Client: The target is a bacterial type II toxin-antitoxin system toxin of the RelE/ParE family: MIKFEVVLQTQPKKYYQKVDSKTAKTLEKCFGDLEDNPFYKPGKIKRMKGRVKLFRYTLNGLRVVYEVSVENKKVGVLLIGPRGDIYKKI

The starting antibody Fv, with each chain numbered sequentially, is: VH: QVHLVQSGSELKKPGASVKVSCKASGYVSRIPSIKWVRQAPGQGLEWMGWIYTKDGQTAYAQGFTGRFVFSLDTSVDTAFLEISSLKTEDTGIYYCATNVEDEDDENPFSAEYTDVWGRGTLVTVSS VL: QSVLTQPPSASGTPGQSVNISCSGSSSDIGDNYVYWYQQLPGTAPKLLIYRDDNRPSGVPDRFSGSKSDTSASLAISGLRSEDEADYYCATIVQEKMAELFGGGTKLTVL

Consultant: All structures and binding outcomes here are computer predictions, not measurements.

Client: Is heavy Glu101Met/light Asn32Asp predicted to improve on the starting design?

Consultant: No, it is predicted to be roughly equal, so the starting design stays. In CDR-H3, heavy residue 101 only grazes target Asn72, whether glutamate or methionine. In CDR-L1, light Asn32 brushes target Lys53, and aspartate adds only a faint contact with target Arg47.

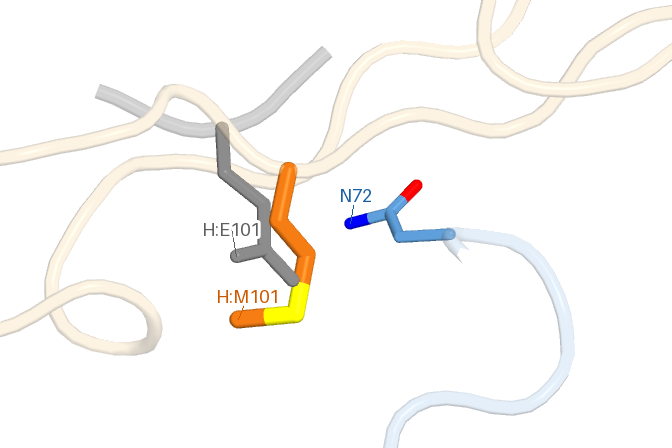
Heavy Glu101Met near target Asn72, with the old side chain gray, the new one orange and the target blue. The close-ups each come from a single predicted structure, whose polar contacts are dashed; some don't hold up in repeat predictions, and the text doesn't count them.

Client: Which way does predicted binding move with light Ile92Tyr?

Consultant: Sharply downward. Light Ile92, in CDR-L3, lies just within reach of target Val70 and Glu71. The mutant cannot be placed reliably on the target, so its contacts are unknown. The larger ring may simply lack room.

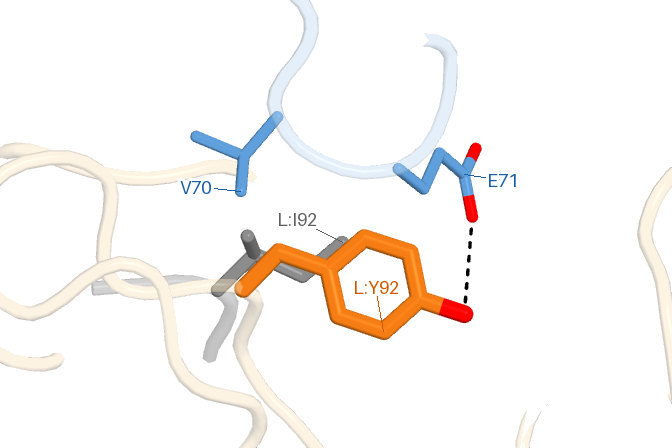
Light Ile92Tyr with target Val70 and Glu71.

Client: Is there any binding benefit from heavy Thr53Pro/light Met97Ile?

Consultant: Yes, a predicted benefit, and this becomes the best design so far. In CDR-L3, light Met97 rests against target Ile2, Phe4, Phe39 and Val70. The branched isoleucine stays on target Ile2 and Val70 but trades the two rings for Met1, remaining in hydrophobic company.

Heavy residue 53, in CDR-H2, has no lasting target contact before or after, though proline may stiffen the loop. Nearby, heavy Gln57 moves a hydrogen bond from the backbone of target Met1 to that of Lys3. Heavy Glu106 gains a hydrogen bond to target Thr10, and light Ile92 settles against target Glu71. Neither substitution can take the credit alone.

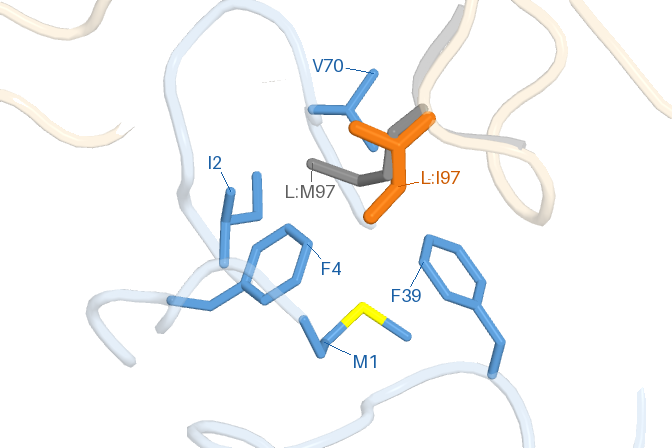
Light Met97Ile among target Met1, Ile2, Phe4, Phe39 and Val70.

Client: Is heavy Gln57Glu/light Asp31Met expected to improve on that design?

Consultant: No, it is a large predicted step backward. Heavy Gln57 lies against target Ile2 and hydrogen-bonds to target Lys73 and the Lys3 backbone. Light Asp31, in CDR-L1, leans on target Arg47 and bonds to it through its own backbone. The mutant has no dependable bound structure, and either substitution could be responsible.

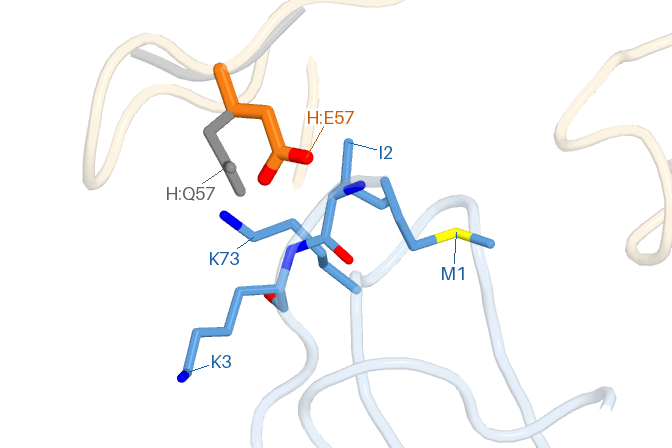
Heavy Gln57Glu overlaid on the earlier pose, with target Met1, Ile2, Lys3 and Lys73.

Client: In which direction does heavy Pro108Leu take binding?

Consultant: Steeply down, in the prediction. Heavy Pro108, in CDR-H3, only skims target Asn72 and Gly76, yet with leucine no convincing pose emerges. Such light contacts don't explain the loss. Proline restricts the backbone, so it may hold the loop in a useful shape.

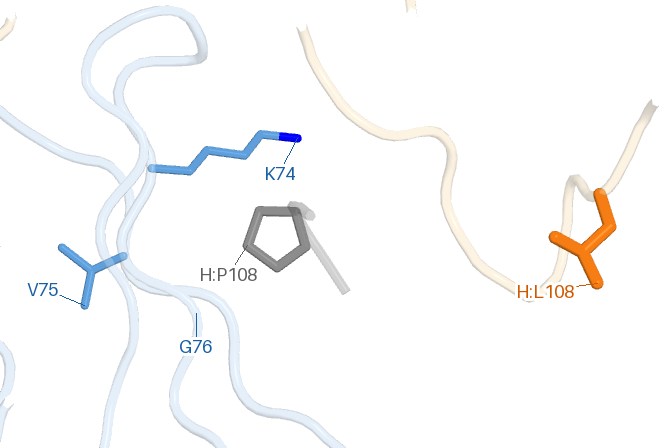
Heavy Pro108Leu overlaid on the earlier pose, with target Lys74, Val75 and Gly76.

Client: Does heavy Asn107Gln/light Gly30Gln bring any benefit?

Consultant: None; it is a major predicted liability. Heavy Asn107, in CDR-H3, touches and hydrogen-bonds to target Gln9, while the backbone of light Gly30, in CDR-L1, bonds to target Lys53. The mutant's placement is too uncertain to read new contacts. A longer amide might overshoot target Gln9, or the light loop might need glycine's flexibility.

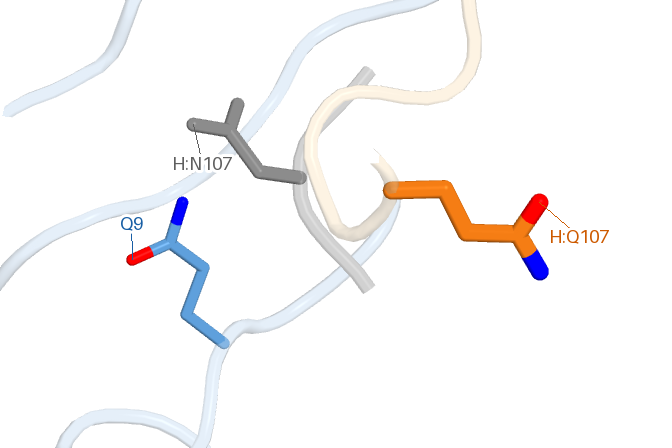
Heavy Asn107Gln overlaid on the earlier pose, beside target Gln9.

Client: Would heavy Asn99Glu/heavy Phe109Trp be an improvement?

Consultant: No, predicted binding is far worse. Both sit in CDR-H3. Heavy Asn99 grazes target Asn72, and glutamate finds no stable partner. Heavy Phe109 lies across target Glu67, Val68 and Ser69 on a strand, whereas tryptophan leaves Val68 and reaches Lys74, Val75 and Gly76. Touching more residues is no guarantee of a better design, though the fault could lie with either the bulkier ring or the new charge.

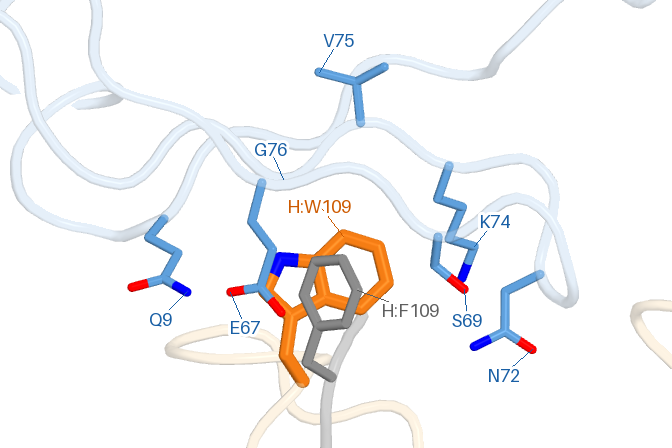
Heavy Phe109Trp with target residues including Glu67, Ser69, Lys74, Val75 and Gly76.

Client: What is the direction of change for heavy Asn99Gly/light Asp52Asn?

Consultant: Downward: modelled binding deteriorates greatly. Heavy Asn99 has only marginal contact with target Asn72, as does light Asp52, in CDR-L2, with target Arg51. The mutant yields no trustworthy pose. A loosened heavy loop or weaker attraction to the arginine is plausible, but the contacts don't decide it.

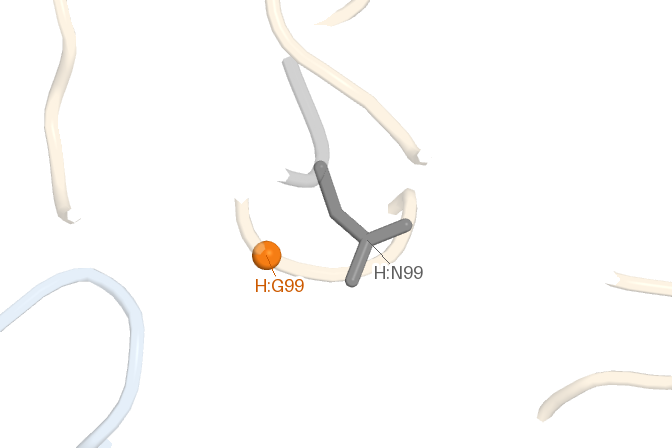
Heavy Asn99Gly overlaid on the earlier pose, with no target residue close enough to draw.

Client: Any benefit from light Asp31Asn alone?

Consultant: None, and the predicted cost is large. Asparagine is nearly the same size and could in principle keep the backbone hydrogen bond to target Arg47, yet the antibody no longer docks convincingly. I infer that negative charge beside that arginine matters, which also fits the earlier mutant containing light Asp31Met.

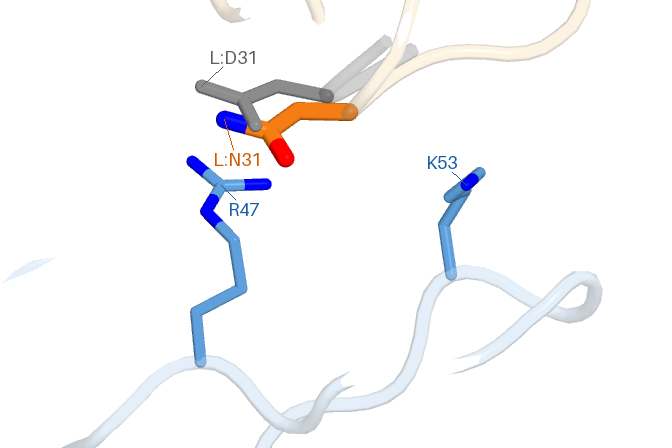
Light Asp31Asn overlaid on the earlier pose, with target Arg47 and Lys53.

Client: Is heavy Phe109Ala/light Gly30Tyr predicted to beat the best design so far?

Consultant: No, it falls far behind. Alanine loses the ring's contacts with target Glu67 through Ser69. Light Tyr30 gives up the backbone bond to target Lys53 and merely brushes target Gly50. The pose shifts, heavy Glu106 loses its bond to target Thr10, and heavy Asn107 leaves target Gln9. The two substitutions' effects can't be separated.

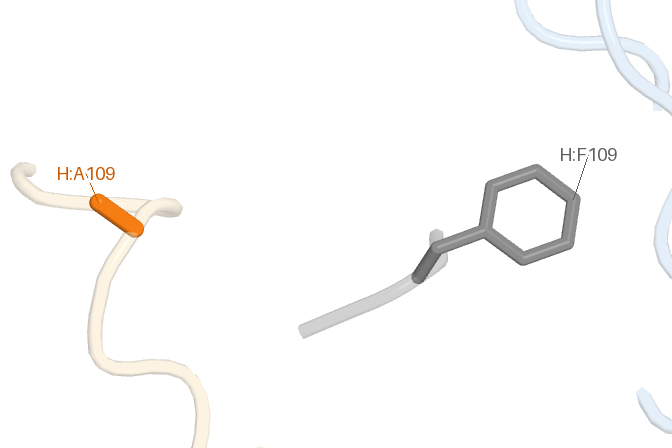
Heavy Phe109Ala, with the old binder overlaid on the new pose and no target residue close enough to draw.

Client: Which way does binding go with heavy Phe109Ser/light Ile97Met?

Consultant: Downward: it is predicted to weaken. Serine, like alanine, has no steady hold on the strand that heavy Phe109 covers, and heavy Asn107 again parts from target Gln9. The ring may therefore help position its loop. Light Met97 returns to target Phe4 and Phe39 and leaves Met1, and that reversal may share the blame.

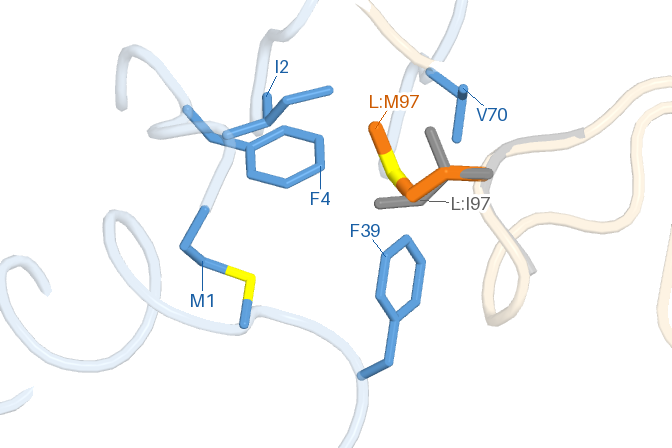
Light Ile97Met among target Met1, Ile2, Phe4, Phe39 and Val70.

Client: Is anything gained from light Gln94Tyr?

Consultant: No, it is computed to be a serious liability. Light Gln94, in CDR-L3, nestles against target Phe39 and Val70 and hydrogen-bonds to the backbone of target Val68 and Val70. Tyrosine keeps that packing and reaches target Lys53, but loses both bonds. Heavy Glu106 also loses its bond to target Thr10. Exposed backbone here probably suits an amide better than a ring.

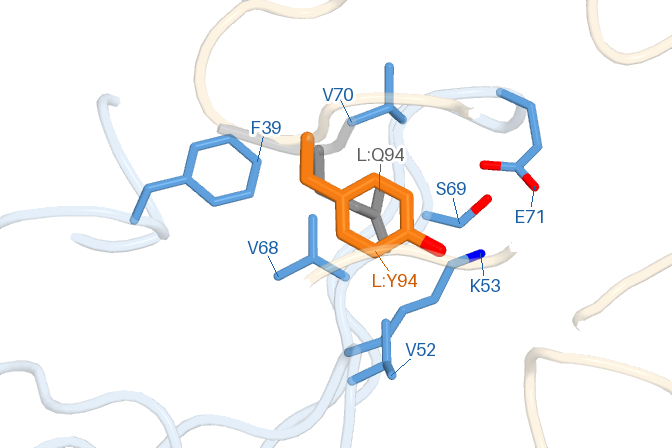
Light Gln94Tyr with target residues including Phe39, Lys53, Val68 and Val70.

Client: Does heavy Glu101Gln improve on the best design so far?

Consultant: Yes, it is a predicted improvement, and it is carried forward. By this stage heavy Glu101 hydrogen-bonds to target Asn72, and glutamine does too, so that contact doesn't explain the gain. Perhaps it helps to shed a charge while keeping a polar group. The earlier methionine, uncharged but nonpolar, shows no gain, although it comes with a second substitution.

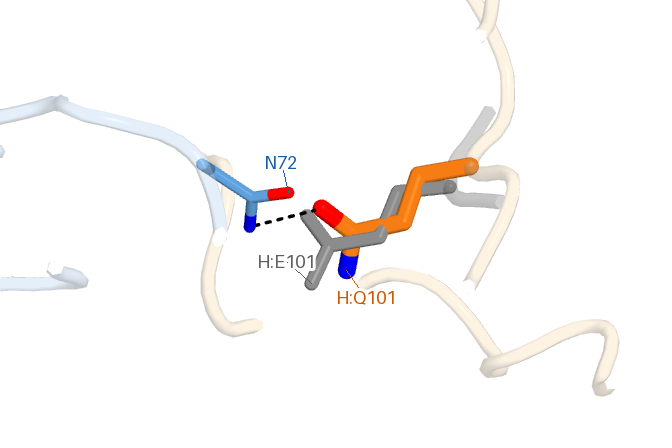
Heavy Glu101Gln beside target Asn72.

Client: From there, which direction does heavy Gln57Glu take binding on its own?

Consultant: Far downward, as modelled. Glutamate forms a salt bridge with target Lys73 in place of glutamine's hydrogen bond, but loses target Ile2 and the Lys3 backbone. Elsewhere, light Asp31 gains a salt bridge with target Arg47, while light Arg51 loses one with target Glu67. Glutamine can both donate and accept hydrogen bonds, which seems worth more here than a charge pair.

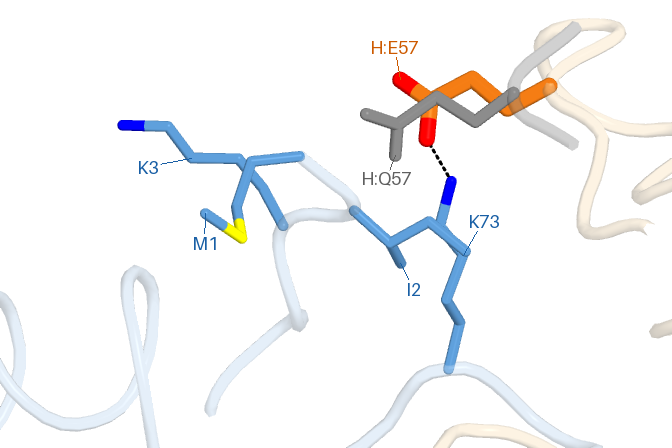
Heavy Gln57Glu with target Met1, Ile2, Lys3 and Lys73.

Client: Any benefit from heavy Pro32Gly/heavy Gln57Glu?

Consultant: None; predicted binding is much poorer. Heavy Pro32, in CDR-H1, presses on target Asn72, whereas glycine only skims target Glu71 and Asn72. Heavy Ser33 and Tyr52 gain contacts with target Glu71 as heavy Trp50 loses its own. Heavy Glu57 again holds only target Lys73, and light Arg51 again loses target Glu67. The rearrangement does not rescue the glutamate.

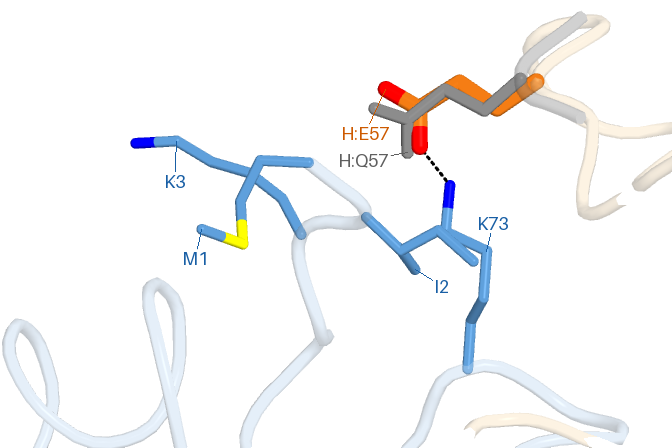
Heavy Gln57Glu in the double mutant, with target Met1, Ile2, Lys3 and Lys73.

Client: Is heavy Pro108Leu/light Asp31Asn predicted to be an improvement?

Consultant: No, a long step backward. Heavy Pro108 now has no persistent target contact, while light Asp31 still engages target Arg47. The mutant has no reliable pose. Each substitution is damaging alone in the earlier predictions, and nothing suggests that they compensate for each other.

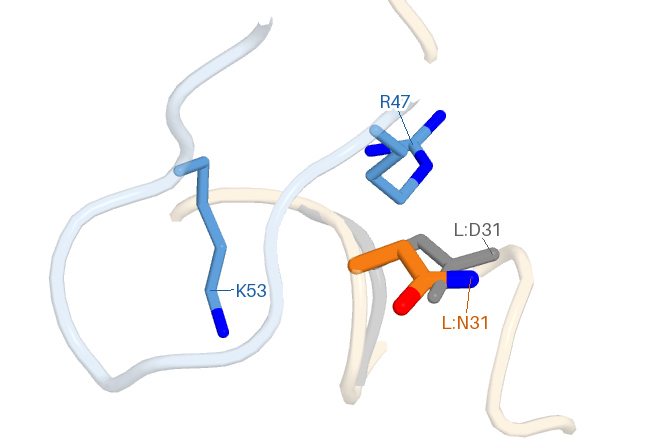
Light Asp31Asn in the double mutant, overlaid on the earlier pose with target Arg47 and Lys53.

Client: Which design is best overall?

Consultant: The one carrying heavy Thr53Pro/heavy Glu101Gln/light Met97Ile. It is predicted to bind far better than the start, with moderate confidence in its modelled interface. Its sequence is: VH: QVHLVQSGSELKKPGASVKVSCKASGYVSRIPSIKWVRQAPGQGLEWMGWIYPKDGQTAYAQGFTGRFVFSLDTSVDTAFLEISSLKTEDTGIYYCATNVQDEDDENPFSAEYTDVWGRGTLVTVSS VL: QSVLTQPPSASGTPGQSVNISCSGSSSDIGDNYVYWYQQLPGTAPKLLIYRDDNRPSGVPDRFSGSKSDTSASLAISGLRSEDEADYYCATIVQEKIAELFGGGTKLTVL

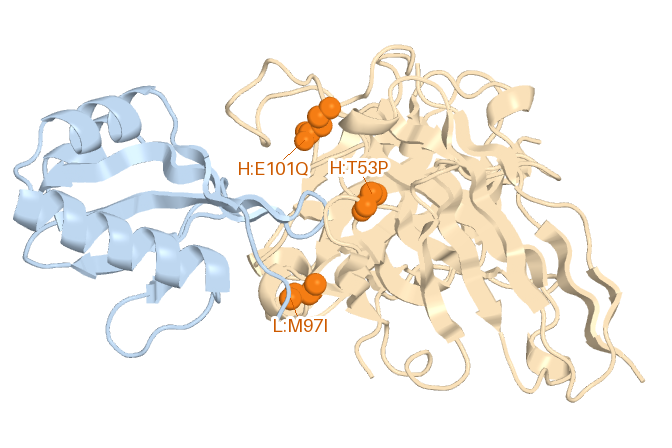
The whole final complex, with the target pale blue, the binder pale orange and side chains that differ from the start as orange spheres.

Client: What does this target want from a binder?

Consultant: The predictions favor amides at heavy 57 and light 94 to bond with the target's backbone, and another at heavy 101 facing target Asn72. They favor aspartate at light 31 beside target Arg47, proline at heavy 108, and isoleucine over tyrosine at light 92. Paired substitutions give less certain support to phenylalanine at heavy 109, glycine at light 30, and isoleucine at light 97 together with proline at heavy 53.

Unvaried residues also carry the modelled interface. Heavy Trp50, Tyr52 and Tyr113 gather around target Val70 and Glu71, while heavy Asp55, light Asp53 and light Glu95 pair with target Lys73, Arg51 and Arg47, respectively.

The predictions argue against tyrosine at light 92 or 94, leucine at heavy 108, neutralizing light Asp31, and trading heavy Gln57's hydrogen bonds for a salt bridge.